The surface this nanobody covers on its target, a bacterial GIY-YIG nuclease family protein, is made of one face of a helix, the neighbouring strands and the loops around them. It mixes exposed hydrophobic side chains with polar and charged groups.

Target sequence: MGDLAERTVRLAGNSGNRYEFALYPLEHRFVHTRDAVYVVGRLNQREAGEADFEPLFVSQTGLLAERINEHRRNGCFNADEATHVGVYTVLSEPLRIAIVNDLIKRHAPRCPGLERCGACRFA

Starting nanobody: QVQLQESGGGLVQPGGSLRLSCAASGRTISNYLASWFRQAPGKEREFVAVAFSGSSSLFYADSVQGRFTVSRDDAKNTVYLQMNSLKPEDTAVYYCAIEVVTPSGYNELYWGQGTQVTVSA

A model of the two together, with the target as the first chain:
Amino acid sequence: MGDLAERTVRLAGNSGNRYEFALYPLEHRFVHTRDAVYVVGRLNQREAGEADFEPLFVSQTGLLAERINEHRRNGCFNADEATHVGVYTVLSEPLRIAIVNDLIKRHAPRCPGLERCGACRFA
Amino acid sequence: QVQLQESGGGLVQPGGSLRLSCAASGRTISNYLASWFRQAPGKEREFVAVAFSGSSSLFYADSVQGRFTVSRDDAKNTVYLQMNSLKPEDTAVYYCAIEVVTPSGYNELYWGQGTQVTVSA
């Protein structure tokens, strides 16, 4: 099972920068671990064929595959709200942290059940 | 392989200016994410500025916003950091970093050797 994304979406940060995230279905099993900023959110289809992605949770990790599995074990994903994981690969951790802050400032993402989602603590 | 060489550091008084350069060799860097980081004694390396590839988008740490400007000259394969209104807390070794996406979809990160900037009265 490869790590090919279904599509990409661009999310703007508070700075005005746009970040192109590769979107994977929430059930996707990552084959390779990655250094990434990631977003968990809902991809909504509009009547005109346009799609719109609502970020619900934004974080970063040097171990994406392991982090997503941890979220699953902790029950962090609500299938009635979240549909996809967006991934933006960045190797530099300080830069990943800066990007996460930029996105959080713009989107103020919701994180359902903070006690059930360890990575939500910084949101 | 990519090799990065920073230059332009030195000793400067508070309120002064310096321009750092980061010359790349071994590969054209125009399509790559180019960043500046710094590390003060006893502290962890921190983000300063980034120029995103393929666009004019620039992003700065809050501590340098409005004082520092990152730019790139792709014809010269070089990235710059213009530092104005320097303060003693800007004292650090400054590093250039280039991040490239491999064919497998993973990134590679290349660091320069660093250049010292010292801001003292």
């Amino acid at each position: 099972m490869g790590d090919l994304a279904e599509r990409t979406v661009r999310l703007a940060g508070n700075s005005g920068n746009r970040y192109e995230f590769a979107l994977y279905p929430l059930e996707h099993r990552f084959v390779h671990t990655r250094d990434a900023v990631y977003v968990v959110g809902r991809l909504n289809q509009r009547e005109a064929g346009e799609a719109d992605f609502e970020p619900l949770f934004v974080s970063q990790t040097g171990l994406l595959a392991e982090r997503i599995n941890e979220h699953r074990r902790n029950g962090c994903f609500n299938a009635d709200e979240a549909t996809h994981v967006g991934v933006y690969t960045v190797l530099s951790e300080p830069l990943r942290i800066a990007i996460v802050n930029d996105l959080i400032k713009r989107h103020a993402p919701r994180c359902p059940g903070l006690e059930r989602c360890g990575a939500c603590r910084f949101a | 392989q990519v090799q990065l060489q920073e230059s332009g550091g030195g000793l400067v008084q508070p309120g002064g200016s310096l321009r750092l350069s980061c010359a790349a060799s071994g590969r054209t860097i125009s399509n790559y994410l180019a960043s500046w980081f710094r590390q003060a004694p006893g502290k962890e390396r921190e983000f300063v500025a980034v120029a995103f590839s393929g666009s004019s988008s620039l992003f700065y740490a809050d501590s340098v916003q409005g004082r520092f400007t990152v730019s790139r000259d792709d014809a010269k394969n070089t990235v710059y950091l213009q530092m104005n209104s320097l303060k003693p807390e800007d004292t650090a070794v400054y590093y250039c970093a280039i991040e490239v996406v491999t064919p497998s979809g993973y990134n590679e990160l290349y660091w320069g050797q660093g250049t010292q900037v010292t801001v003292s009265a």

Residues are numbered sequentially along each chain, not by an antibody scheme. All structures and binding effects here are computed estimates that experiments would have to confirm. Each variant is built on the current lead, the best design so far, and compared with it.

We begin with F52V and L109W together. The binder's Phe52, in CDR2, rests against the target's Asn17 and Tyr19, while Leu109, in CDR3, meets the target's Leu91 and Ser92. This variant is predicted to bind less tightly than the starting design. It cannot be placed reliably on the target, so its contacts are unknown. Valine may leave a gap, or tryptophan may crowd its neighbours.

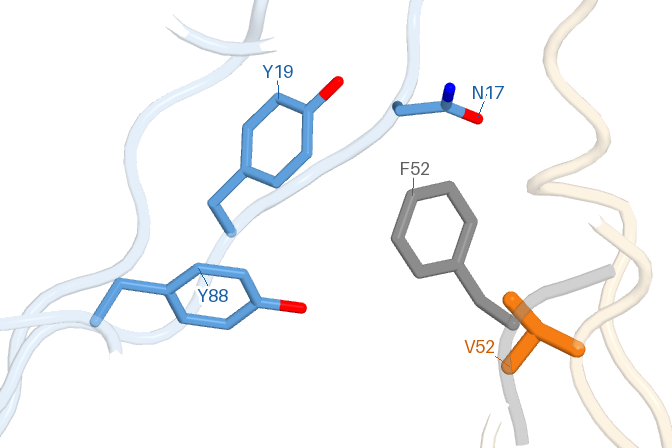
F52V laid onto the earlier pose near target Asn17, Tyr19 and Tyr88, with the old side chain gray, the new one orange and target residues blue. In every panel, a dashed line is a polar contact in that particular model; the text follows the consensus of the predictions, so the two can differ.

E99H changes a CDR3 glutamate that lies against the target's Val90 and Leu91 and hydrogen-bonds to the Leu91 backbone. The computed outcome is a loss of binding, with no dependable pose. A carboxylate is a good acceptor for backbone NH groups, and histidine probably cannot reproduce its geometry.

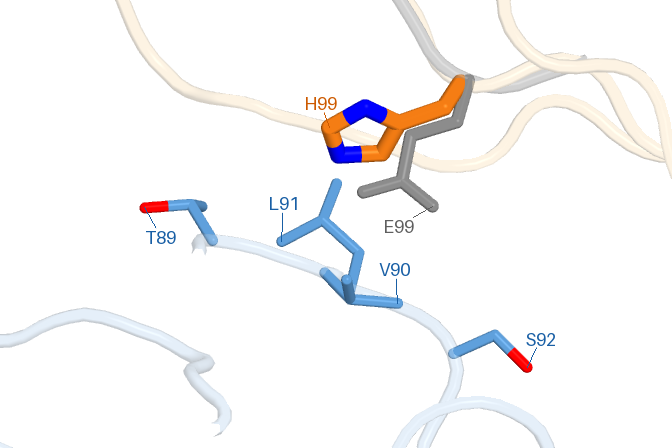
E99H laid onto the earlier pose, beside target Val90, Leu91 and Ser92.

F59K replaces a CDR2 ring that touches the target's Ser15, Ala98 and Asp102. In the model, this looks like a worse binder than the current lead, and its placement is uncertain. Lysine could in principle pair with Asp102, but that seems a poor exchange for a broad, flat packing surface.

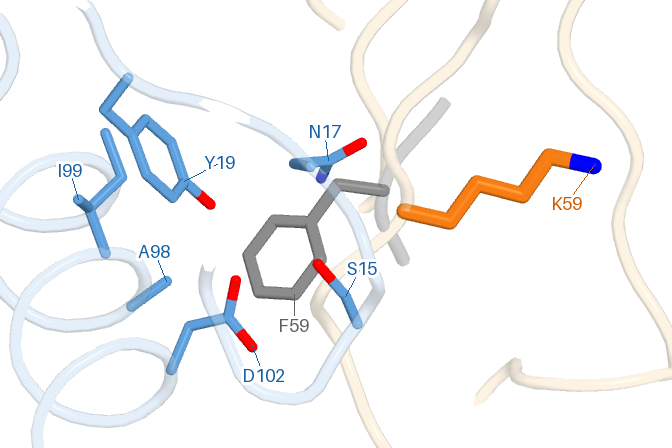
F59K laid onto the earlier pose, near target Ser15, Ala98 and Asp102.

E99F puts an aromatic ring in place of the glutamate that contacts the target's Val90 and Leu91. It is predicted to weaken the interaction, and no clear binding mode emerges. Although those neighbours are hydrophobic, a phenylalanine side chain cannot hydrogen-bond to the backbone, which may matter more.

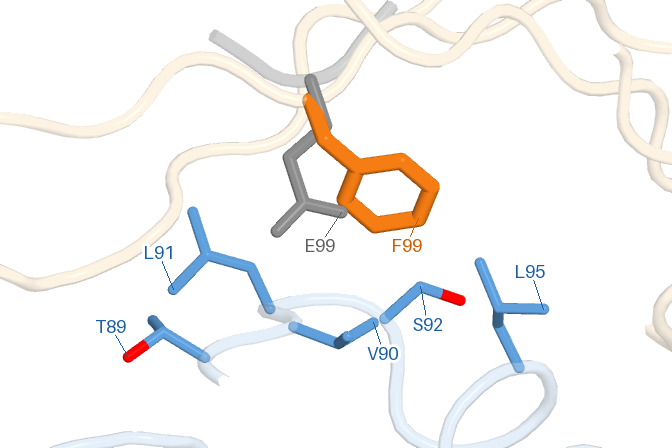
E99F laid onto the earlier pose, near target Val90, Leu91 and Leu95.

S56G removes the side chain of a CDR2 serine that has no lasting contact with the target. Against the current lead, it is predicted to make a better binder. Gly56 also stays clear of the target, so contacts do not explain the gain; glycine may let the loop turn more comfortably. S56G is carried forward.

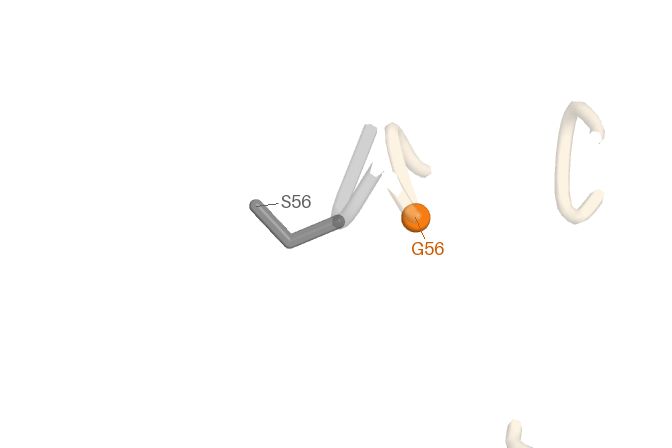
S56G, with no target residue close enough to be drawn.

P103I replaces a CDR3 proline that makes no consistent target contact. The variant is modelled as a much weaker binder, without a trustworthy pose. No lost contact accounts for this, but proline restricts the backbone, and removing it may unsettle the loop in this sequence.

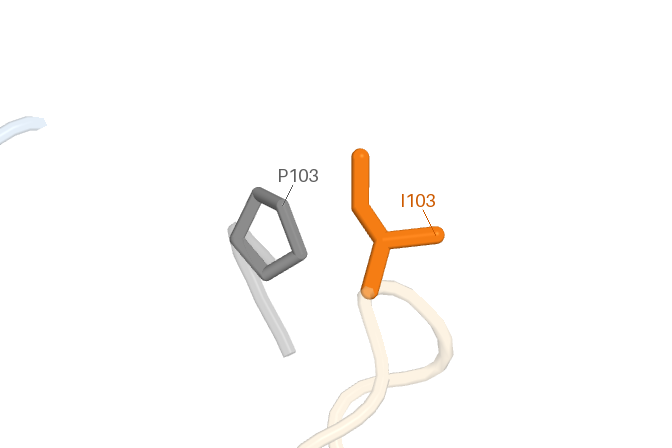
P103I laid onto the earlier pose, with no target residue close enough to be drawn.

E108Q neutralises a CDR3 glutamate that only grazes the target's Leu91. This variant is expected to bind less tightly than the current lead. Its position on the target is unresolved, and so slight an original contact offers little explanation.

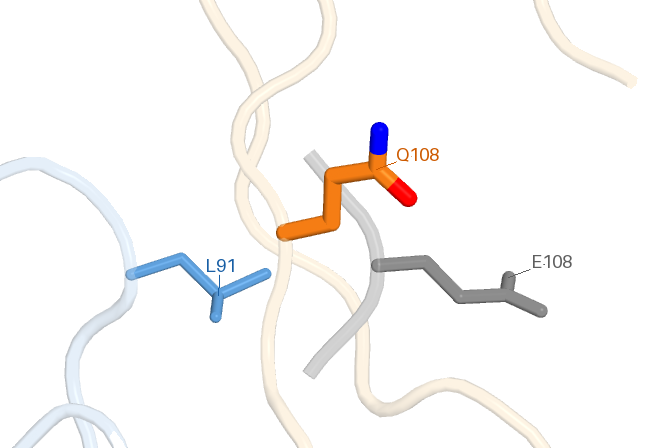
E108Q laid onto the earlier pose, beside target Leu91.

F52Y adds a hydroxyl to the ring that, in the current lead, sits against the target's Asn17, Tyr19 and Ile99. The predicted outcome is a large loss of binding, and the complex is too uncertain for its contacts to be read. The site may have neither room nor a partner for the added polar group.

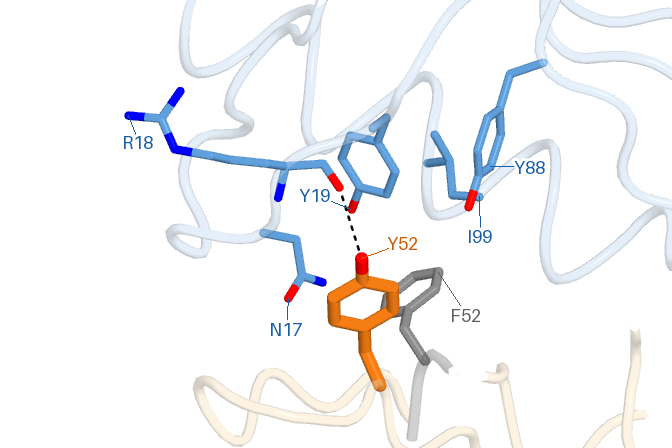
F52Y among target Asn17, Tyr19, Tyr88 and Ile99.

The next variant combines L33I with P103I. The binder's Leu33, in CDR1, leans on the target's Leu95, while Pro103 has no regular contact. By prediction, the pair looks like a better binder than the current lead, and both substitutions are kept. Ile33 just brushes the target's Tyr88 and Leu95, Ile103 has no firm contact, and the binder's Val101 now meets the target's Thr89. Since P103I alone fared badly, its effect appears to depend on position 33, perhaps through the way CDR3 settles. L33I is untested alone.

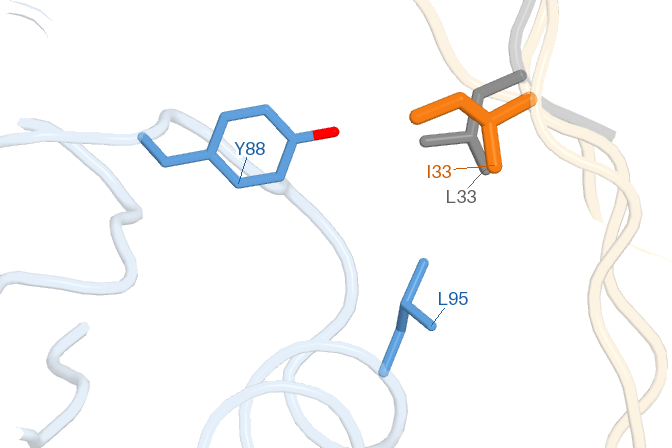
L33I beside target Tyr88 and Leu95.

V100L lengthens a CDR3 side chain that lightly touches the target's Leu91. The calculation says it strengthens the interaction, and it joins the lead. Leu100 itself makes no persistent contact, but other binder residues shift. Val101 moves from the target's Thr89 to Tyr88, Ile103 reaches the target's Glu20, and the hydrogen bond from Ser57 switches to the backbone of the target's Asn17. The benefit is probably indirect, from reseated loops.

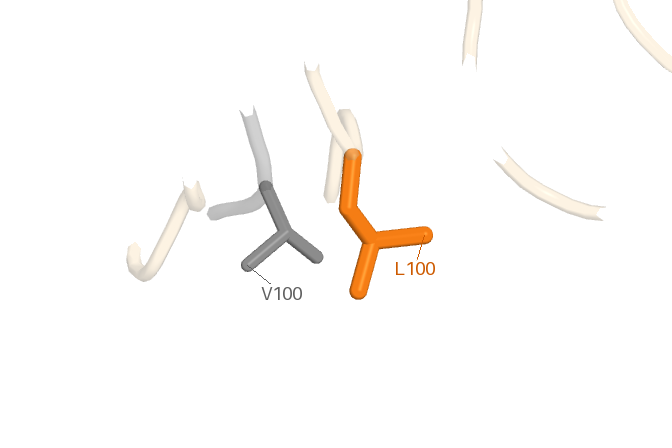
V100L, with no target residue close enough to be drawn.

E99Y and E108Y replace a pair of CDR3 glutamates. Glu99 now hydrogen-bonds to the target backbone at both Leu91 and Ser92, whereas Glu108 has no stable contact. The pair is predicted to leave a far poorer binder, with no convincing pose. Losing the Glu99 bonds is a plausible cause, though position 108 may contribute.

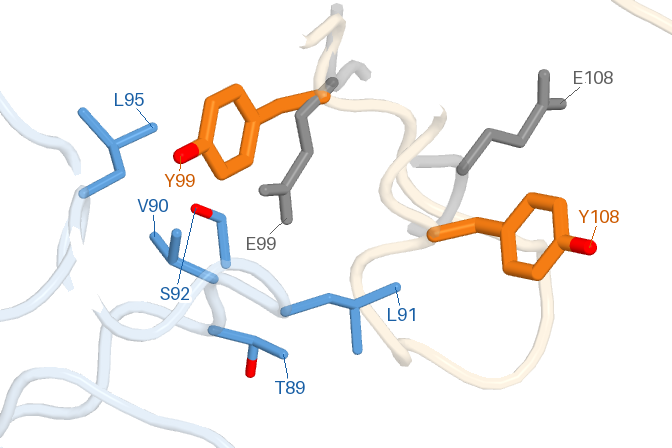
E99Y and E108Y laid onto the earlier pose, near target Val90, Leu91 and Ser92.

I103L comes with L109Y. In the current lead, Ile103 lies across the target's Thr8, Glu20 and Ala22, and Leu109 against its Leu91 and Ser92. This variant is computed to be a much weaker binder and cannot be positioned with any certainty. Altered branching at 103 or extra bulk at 109 could each spoil the fit.

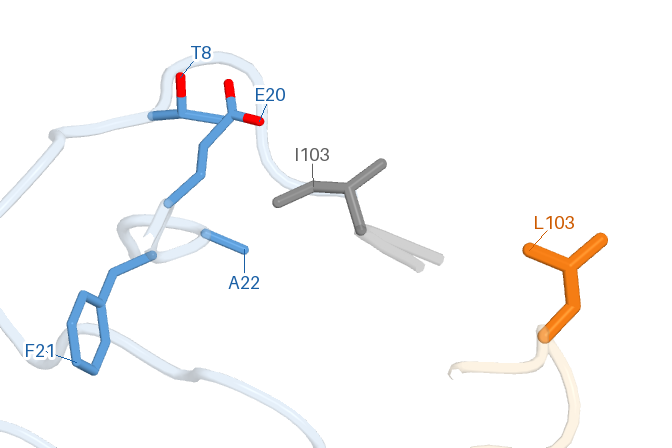
I103L laid onto the earlier pose, near target Thr8, Glu20 and Ala22.

Y106N shrinks a CDR3 tyrosine that touched the target's His32 and Arg34 in the starting design but has no sustained contact in the current lead. The variant is predicted to bind about as tightly, and the lead stays as it is. Asn106 is likewise disengaged, which suggests the ring is dispensable, although the binder's Glu99 loses its bond to the target's Ser92 backbone.

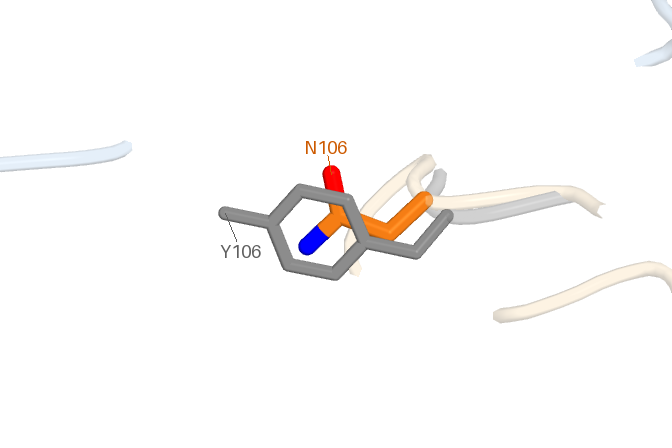
Y106N, with no target residue close enough to be drawn.

S104T adds a methyl group to a CDR3 serine at the fringe of the target's Arg34. The modelled outcome is no real change in binding, and the substitution is not kept. Threonine makes the same glancing contact, so the methyl probably has little to gain or disturb.

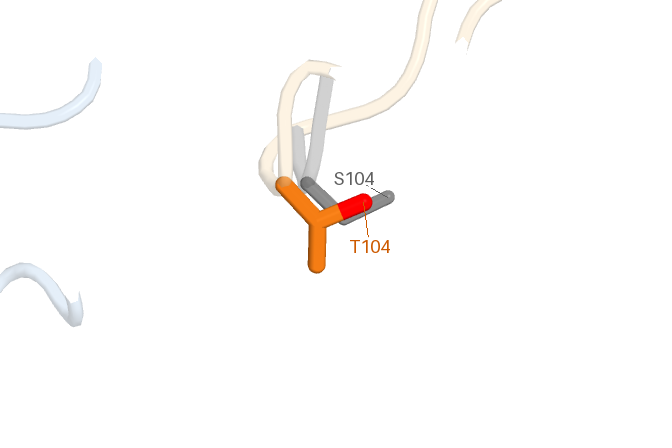
S104T, with no target residue close enough to be drawn.

F59Y is paired with E99K. Phe59 covers the target's Ser15, Ala98 and Asp102, and Glu99 holds the backbone of the target's Leu91 and Ser92. In the calculation this looks like a far worse binder, with no settled placement. Lysine reverses the charge and cannot accept those hydrogen bonds, a likely cost, but the effect of F59Y cannot be separated from it.

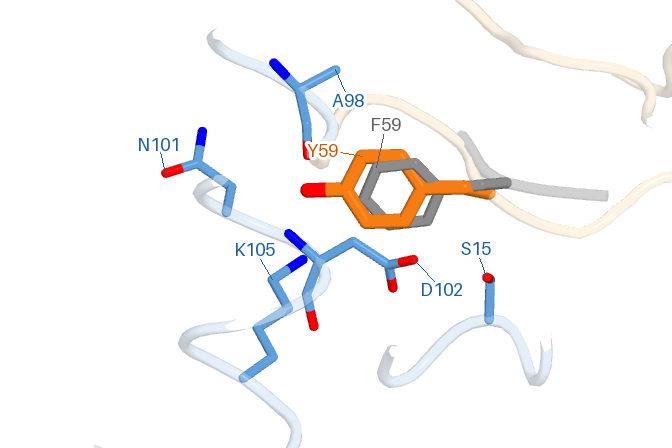
F59Y laid onto the earlier pose, near target Ser15, Ala98 and Asp102.

S104P and G105N alter adjacent CDR3 residues. Both skim the target's Arg34, and Gly105 also grazes its Thr89. Together they are predicted to weaken the interaction. Pro104 is out of contact, while Asn105 forms new hydrogen bonds to Arg34 and Thr89. However, the binder's Glu99 loses the target's Ser92 backbone, Val101 leaves the target's Tyr88, and Ser57 trades its bond to the target's Asn17 backbone for another to the same residue. The new bonds seem not to repay the disturbance to the loop.

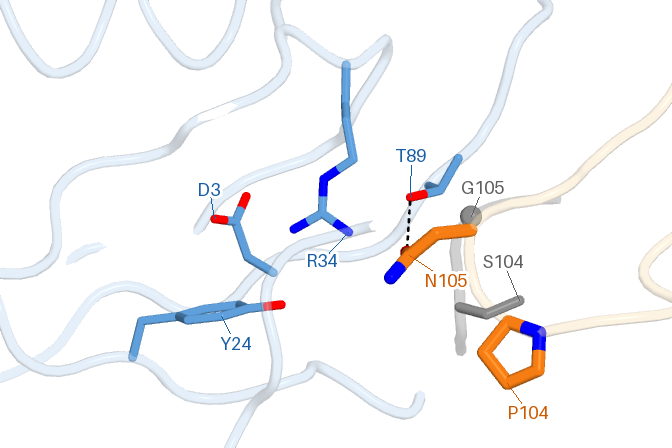
S104P and G105N near target Arg34 and Thr89.

F59K returns, now with G105S. Phe59 lies on the target's Ser15, Ala98 and Asp102, and Gly105 sits at the edge of its Arg34 and Thr89. The pair is predicted to leave a much poorer binder, lacking a well-defined pose. This agrees with the earlier result for F59K alone, though losing glycine's flexibility may add to the cost.

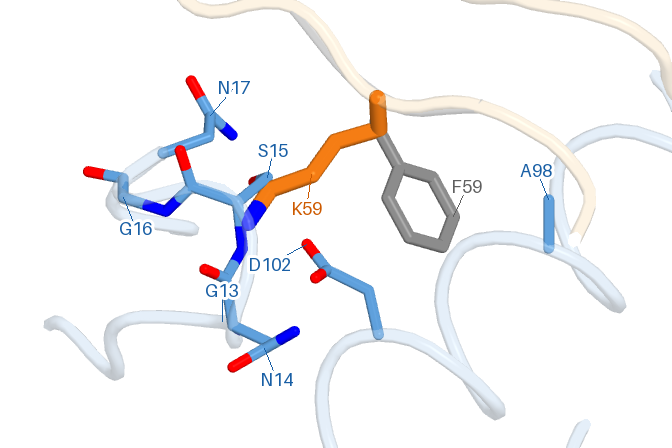
F59K laid onto the earlier pose, near target Ser15, Ala98 and Asp102.

F52L swaps the ring against the target's Asn17 and Tyr19 for an aliphatic side chain. Set against the current lead, the variant is a far weaker binder in the model. Leu52 still touches both residues, but the binder's Ser57 loses its bond to the Asn17 backbone and Val101 loses the target's Tyr88. Phenylalanine's particular shape may support the surrounding contacts in a way that hydrophobicity alone does not.

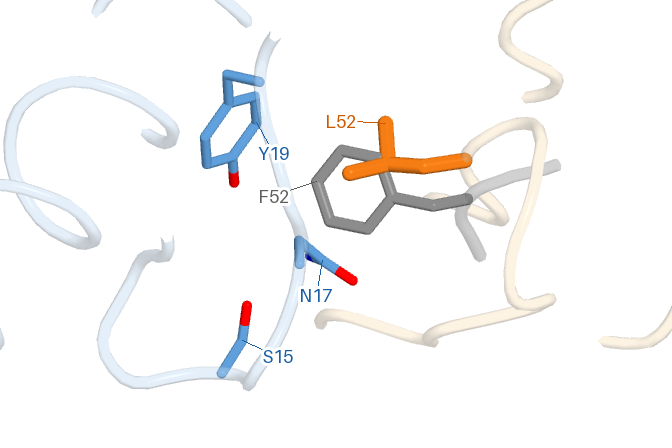
F52L near target Ser15, Asn17 and Tyr19.

The best design overall is the lead established by V100L, carrying L33I, S56G, V100L and P103I. It is predicted to bind far better than the starting nanobody, though its modelled interface is only moderately certain.

Final nanobody: QVQLQESGGGLVQPGGSLRLSCAASGRTISNYIASWFRQAPGKEREFVAVAFSGSGSLFYADSVQGRFTVSRDDAKNTVYLQMNSLKPEDTAVYYCAIELVTISGYNELYWGQGTQVTVSA

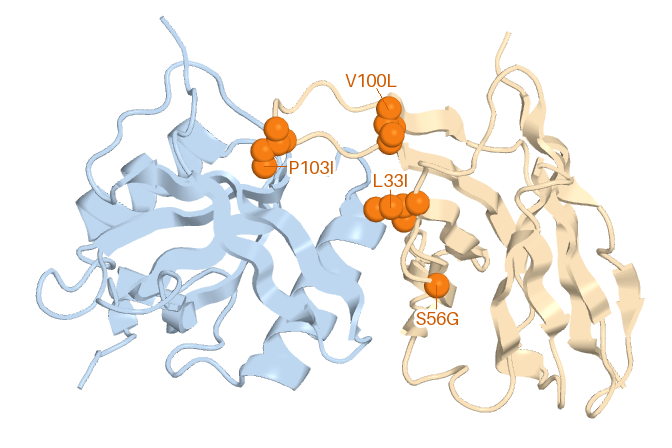
The whole final complex, with the target pale blue, the binder pale orange and side chains that differ from the start as orange spheres.

For this target, the predictions favor hydrophobic cover for the helix, supplied by the binder's Phe37, Phe47 and Val50 around the target's Pro94, Leu95 and Ala98, with a salt bridge from binder Asp62 to target Lys105. These binder positions were never varied. The predictions also favor phenylalanine at 52, against the target's Asn17 and Tyr19, and at 59, over its Ser15, Ala98 and Asp102.

The target backbone from Thr89 to Ser92 suits hydrogen-bonding partners, provided by the binder's Glu99 and Asn107, with Leu109 alongside. The strands take aliphatic side chains: binder Val101 at target Tyr88, and binder Ile103 at target Thr8, Glu20 and Ala22. Ile103 was favorable only in company with Ile33.

The predictions argue against replacing Glu99 or Phe52, putting lysine at 59, or neutralising Glu108, and less certainly against large aromatics at 109 or replacing Gly105. Positions 104 and 106 tolerate threonine and asparagine without benefit. The computed gains came from substitutions at positions with little or no target contact, apart from Leu33, so the favored approach is to preserve the main contacts and adjust the loops that present them.